Designing a minibinder against guanylate kinase

The target is guanylate kinase from Actinomycetes, the enzyme that phosphorylates GMP to GDP. The sequence used may cover a single domain of the protein.

Target sequence: MSGDNQLGRLVILAGPSAVGKSTVVDRLRNDVPNLYFSVSMTTRAPRPGEVDGRDYFYVTAQEFQDKIDCGEMLEWADIHGGLQRSGTPAGPVNEARQNGRPVLVEVDLAGARNIASLIPDAETIFLAPPSWEVLVERLTGRGTESEDVIARRLETAREELAAQSEFKHVIINDDVDTAVKAIEDVLLGA

The starting design is a 66-residue minibinder: QASSSELTYDEAFYLEPLRFFERRLAAAKRSADRKKNGPEIARLERIIRVLRKILREMKRRREEQQ

The site is a mostly helical stretch of the target from W132 to R158, with a loop around G143 to S146. It mixes nonpolar residues (W132, V136, I150, A151, L154) with acidic ones (E133, E137, E147, D148, E155) and the basic R158. Two binder helices face it. Below, residues numbered above 100 are the target's, and the rest are the binder's.

All structures and binding outcomes here are computed predictions, not measurements. Each round mutates the baseline, the best design so far, and is compared with it.

Round 1. If F13→W is made, binding is predicted to be better. On the binder's first helix, F13 rests against target W132 and R158. Tryptophan keeps both, reaches L161 and adds a backbone hydrogen bond with W132. The larger ring probably covers this patch more fully. W13 joins the baseline.

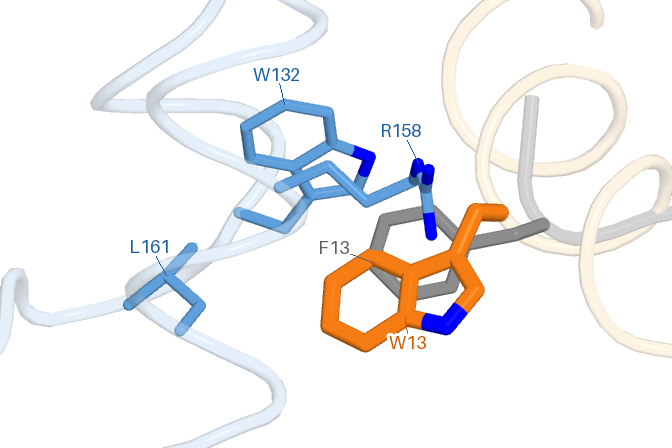
F13→W beside target W132, R158 and L161, with the old side chain in gray, the new one in orange and target residues in blue. The close-ups each come from a single predicted structure, whose polar contacts are dashed; some don't hold up in repeat predictions, and the text doesn't count them.

Round 2. One would expect the variant with Y14→K, E16→R and R24→S to bind far more weakly than the baseline. In the first helix, Y14 lies against target W132 and R158, E16 grazes E133, and R24 forms a salt bridge with E137. The variant cannot be placed reliably on the target, so its contacts are unknown. Losing both an aromatic ring and a charge pair is a plausible cause. The baseline stands.

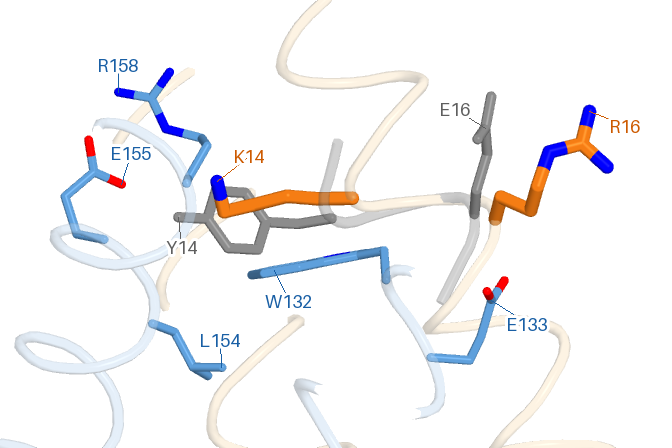
Y14→K and E16→R with target W132, E133, L154, E155 and R158.

Round 3. Looking at Y14→F with R43→L, the predicted binding verdict is favorable. F14 keeps the tyrosine's packing with target W132 and R158 and extends it to L154 and E155, perhaps because the ring settles more easily without a hydroxyl. On the second helix, L43 gives up the arginine's salt bridge to E137 and lies against E137 and T140. Binder I54 and R61 also gain contact with E155, the latter through a salt bridge. Both mutations are carried forward, with their shares of the gain unresolved by this round.

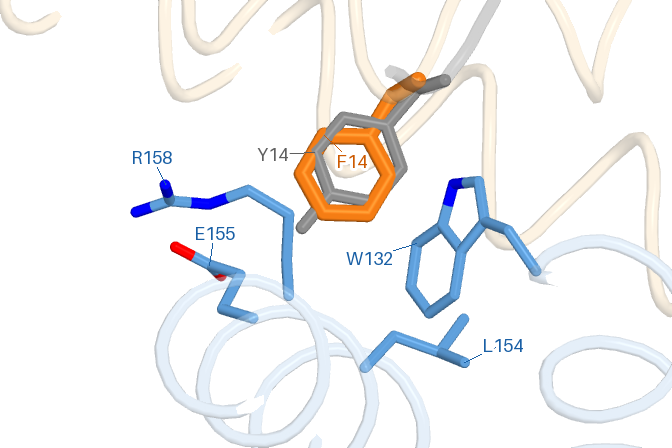
Y14→F among target W132, L154, E155 and R158.

Round 4. With S3→N and K53→I, predicted binding persists essentially unchanged. Position 3 is in a binder loop and makes no lasting target contact either way. On the second helix, K53 pairs with target D148, whereas isoleucine only brushes E147 and D148, and binder R46 gains packing with E147. The K53 salt bridge appears dispensable. Neither mutation is kept.

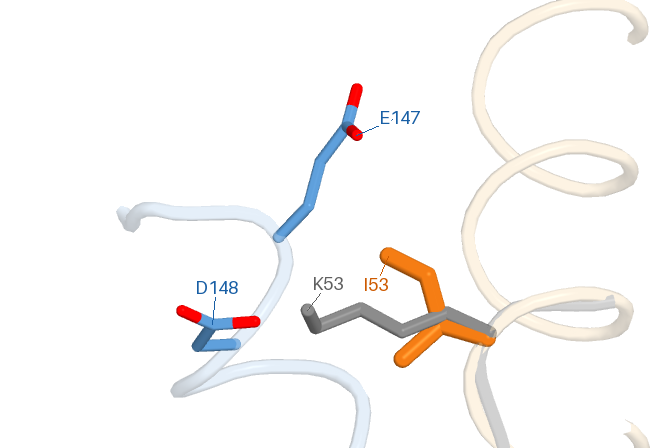
K53→I near target E147 and D148.

Round 5. If I47→Q is made, the model suggests much poorer binding. I47, on the second helix, sits against target E137 and T140. Glutamine hydrogen bonds to T140 but leaves E137, and binder F14, F21 and L43 each lose some packing. This lone mutation suggests that a new hydrogen bond cannot make up for the fit of a branched nonpolar side chain here. I47 stays.

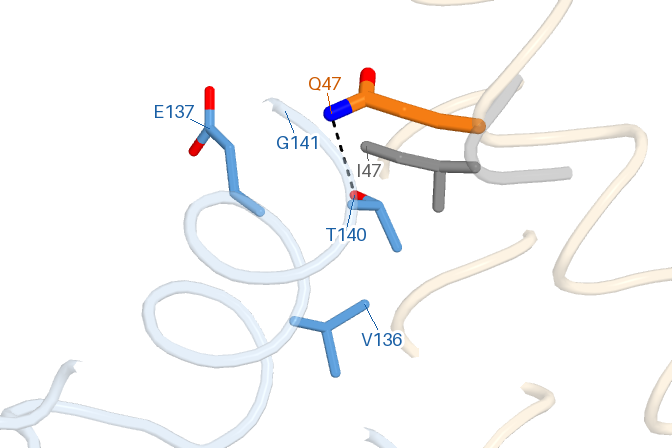
I47→Q with target V136, E137, T140 and G141.

Round 6. The variant with F14→W and F21→M is expected to bind more weakly than the baseline. W14 touches the same target residues as F14. Further along the first helix, F21 spans E133, V136 and E137, while methionine reaches only E133. Binder I54 also loses E155. Reduced coverage at 21 or crowding at 14 could be responsible, and both phenylalanines remain.

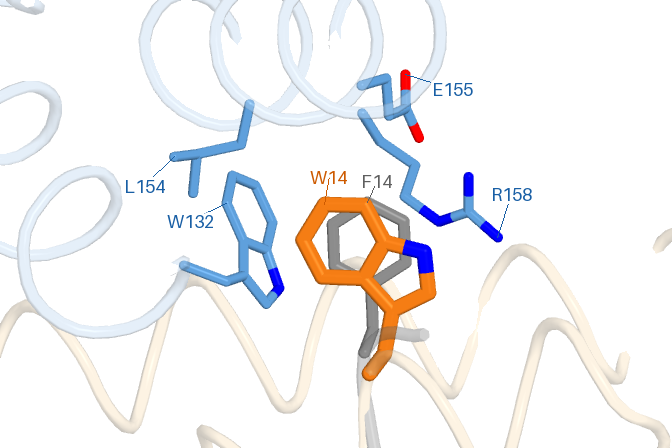
F14→W among target W132, L154, E155 and R158.

Round 7. For D10→S with I54→L, the computed verdict on binding is unfavorable. Early in the first helix, D10 forms a salt bridge with target R158, which serine hardly reaches. On the second helix, L54 meets A151, L154 and E155 just as isoleucine does. The lost charge pair is the more visible explanation, though leucine's different shape may also matter. Both mutations are dropped.

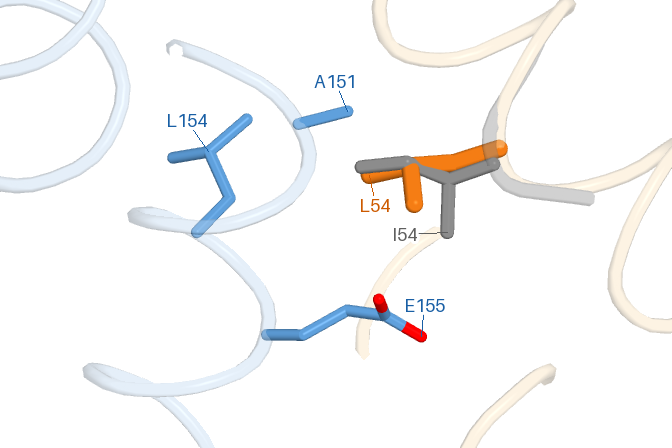
I54→L against target A151, L154 and E155.

Round 8. With F20→H, modelled binding stays about level with the baseline. Either ring lies against target E133 from the first helix, so the position seems to accept a more polar aromatic. Binder W13 loses a contact with A162 at no evident cost. The baseline keeps F20.

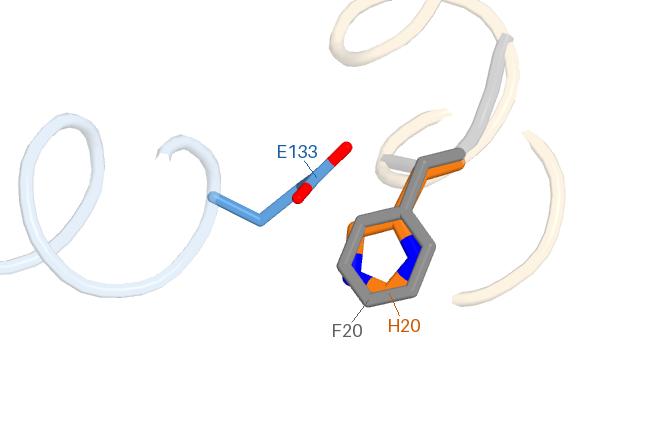
F20→H next to target E133.

Round 9. If D10→W, P17→I and L43→H are made, binding is predicted to be far poorer. W10 replaces the salt bridge to target R158 with packing against R158 and A162. I17 touches W132 as proline does, and H43 keeps T140 but not E137. Binder W13 loses its backbone hydrogen bond and F14 loses L154, so added bulk may be unsettling the first helix. No single mutation can be blamed, and none is kept.

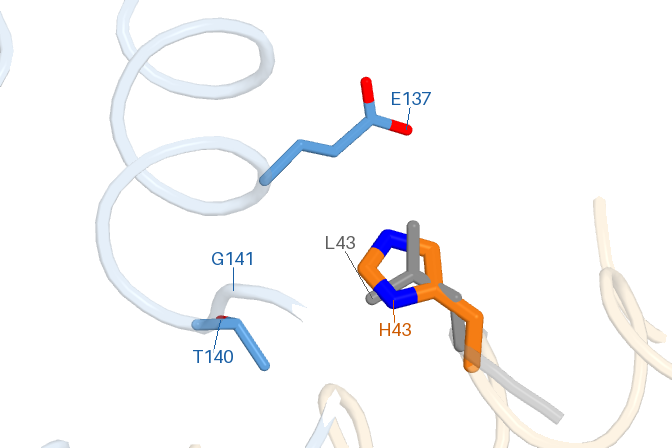
L43→H with target E137, T140 and G141.

Round 10. One would expect the variant with P17→S, F20→H and V50→I to bind more tightly than the baseline. Serine turns the proline's packing with target W132 into a hydrogen bond, and may also suit the helix better. H20 stays against E133. On the second helix, I50 meets E147, I150 and A151 as valine does, with slightly more bulk, and binder I47 gains V136. W13 loses its backbone hydrogen bond and its contacts with L161 and A162, so these seem inessential. Since F20→H alone is neutral in round 8, the gain probably involves 17 or 50. All three enter the baseline.

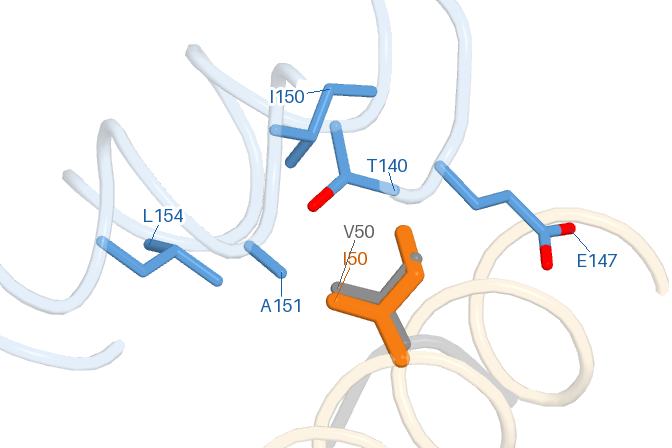
V50→I with target T140, E147, I150, A151 and L154.

Round 11. Looking at K29→E, K35→G and K53→I, the predicted verdict is neutral. Binder positions 29 and 35 have no persistent contact with the target before or after. I53 again gives up the D148 salt bridge and only skims the surface, while binder R49 gains packing with E147. This agrees with round 4, and the baseline is unchanged.

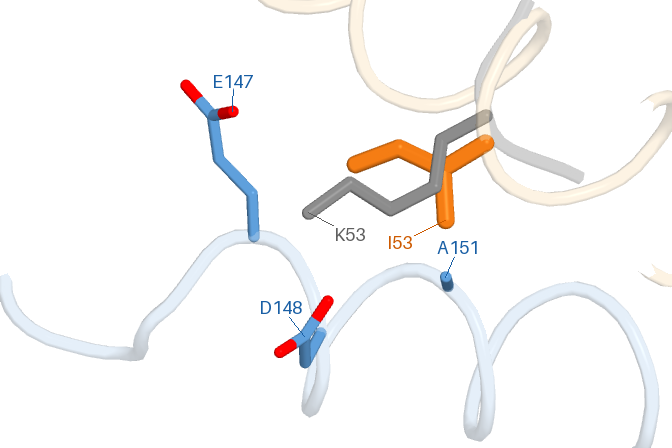
K53→I near target E147, D148 and A151.

Round 12. With H20→Y and I54→T, predicted binding deteriorates sharply. Y20 keeps the contact with target E133. T54 retains E155 but loses A151 and L154, the nonpolar surface that isoleucine covers. As position 20 accepts both phenylalanine and histidine, the smaller, polar threonine is the likelier cause, although it is not tested alone. Neither is adopted.

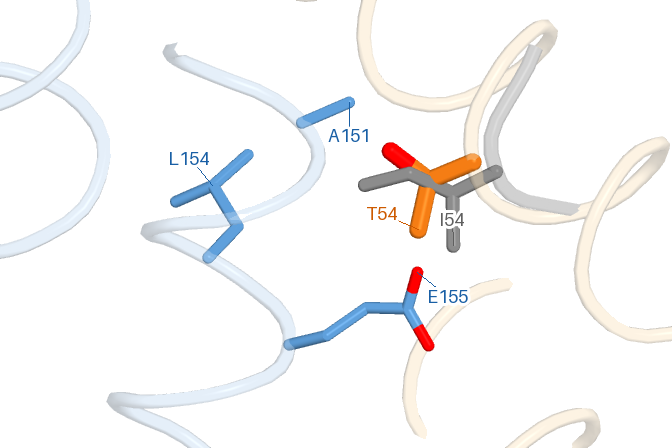
I54→T against target A151, L154 and E155.

Round 13. If D10→E, F14→M and L51→T are made, computed binding is much poorer. E10 touches target R158 without forming a salt bridge, despite keeping the charge. M14 holds only W132, giving up L154, E155 and R158. On the second helix, T51 loses leucine's faint contact with L154, and binder R61 no longer pairs with E155. The combined losses around L154 to R158 probably explain the result. The baseline stands.

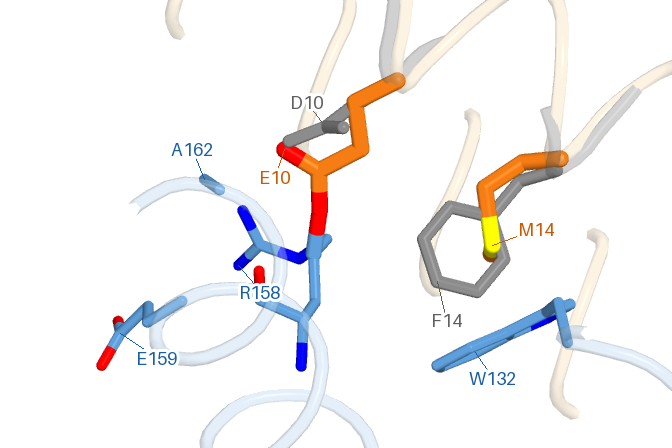
F14→M and D10→E with target W132, R158, E159 and A162, the old binder laid onto the new pose.

Round 14. The M58→L variant is expected to bind about as tightly as the baseline. Both side chains only graze target E155 from the second helix, which leaves little to gain or lose. M58 stays.

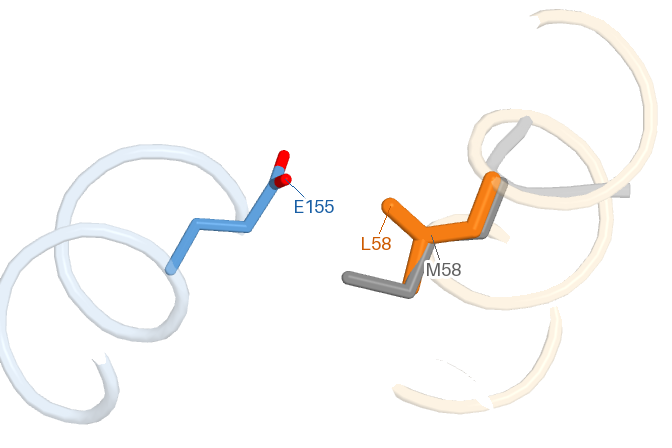
M58→L near target E155.

Round 15. For L43→R, the modelled binding verdict is neutral. Restoring arginine trades packing with target T140 for packing and a salt bridge with E137, while binder R46 loses packing with T140 and I47 loses V136. These effects may cancel. The result hints that Y14→F drives the gain in round 3, although the background now differs. L43 is retained.

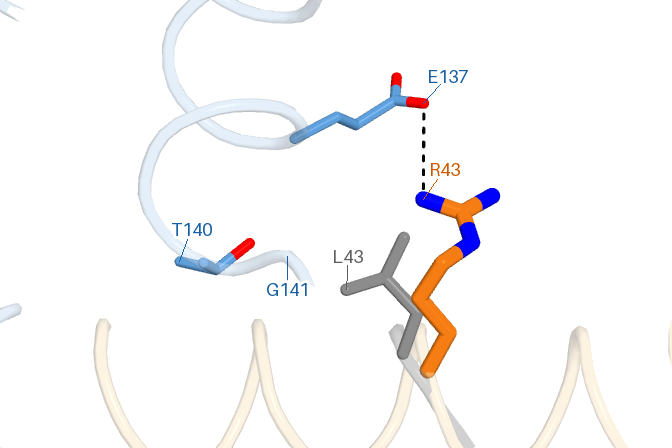
L43→R with target E137, T140 and G141.

Round 16. With I47→Y and R61→L, predicted binding deteriorates greatly. In the baseline, I47 fits against target V136, E137 and T140, and R61 pairs with E155. The variant yields no dependable placement, so the cause is uncertain. Tyrosine may be too large for a position already sensitive in round 5, and leucine cannot form a salt bridge. Both are discarded.

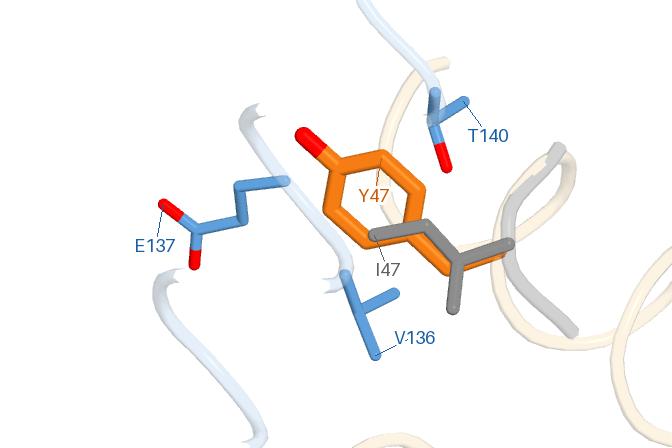
I47→Y with target V136, E137 and T140.

Round 17. If R24→G and K53→E are made, binding is predicted to be far poorer. The salt bridges to target E137 and D148 disappear, and neither new residue holds a contact. The binder shifts on the target, and F14 loses E155. Because K53→I is tolerated, losing the lysine is an unlikely explanation by itself. Losing R24, weakening the helix with glycine or placing an acid near D148 could each contribute. The baseline is kept.

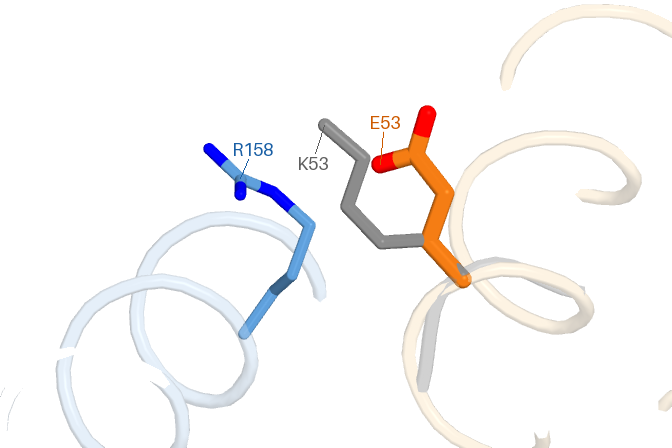
K53→E with target R158 drawn, the old binder laid onto the new pose.

Round 18. One would expect the variant with S17→Y, H20→R and R24→H to bind more weakly than the baseline. Y17 replaces the hydrogen bond to target W132 with packing against W132 and E133. R20 gains a salt bridge with E133, but H24 loses the one with E137. The new charge pair apparently does not offset the other changes, and none is carried forward.

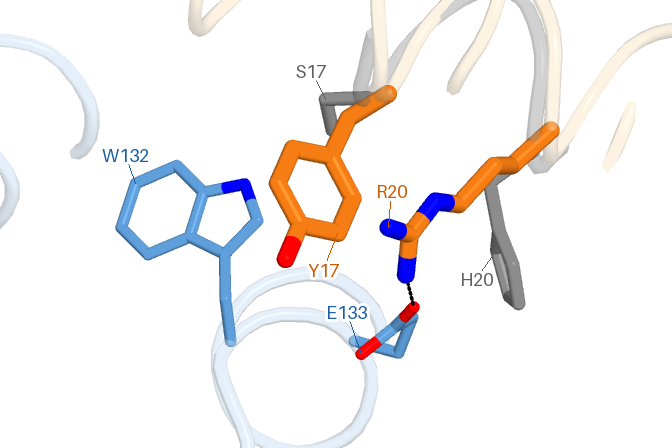
S17→Y and H20→R beside target W132 and E133.

The best design is that of round 10, which carries F13→W, Y14→F, P17→S, F20→H, R43→L and V50→I. It is predicted to bind far better than the starting design, with a confidently modelled interface.

Final sequence: QASSSELTYDEAWFLESLRHFERRLAAAKRSADRKKNGPEIALLERIIRILRKILREMKRRREEQQ

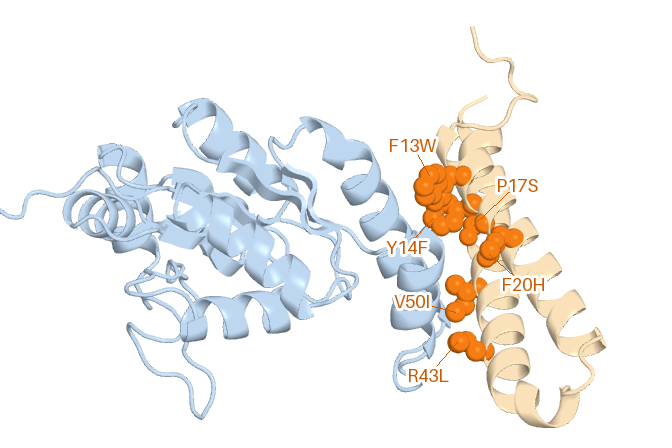
The whole final complex, with the target in pale blue, the binder in pale orange and side chains that differ from the start as orange spheres.

The predictions favor aromatic rings against target W132 and R158, with tryptophan at binder position 13 and phenylalanine at 14, and another phenylalanine at 21 over V136. On the second helix they favor isoleucine at 47 against V136, E137 and T140, at 50 against I150 and A151, and at 54 against A151 and L154. A small hydrogen-bonding serine suits 17, beside W132. The evidence is most direct for 13 and 47, which are each mutated alone.

Around this packing, the predictions favor keeping binder D10 opposite target R158, R24 opposite E137 and R61 opposite E155, though these are only ever changed alongside other residues. Binder R46 and R49 pair with E147 but are untested. Positions 20, 43 and 58 allow some variation, and 53 can do without its charge. The changes to avoid, on these predictions, are polar or oversized residues at 47, a small polar residue at 54, loss of the ring at 14 or 21, and removal of several salt bridges at once.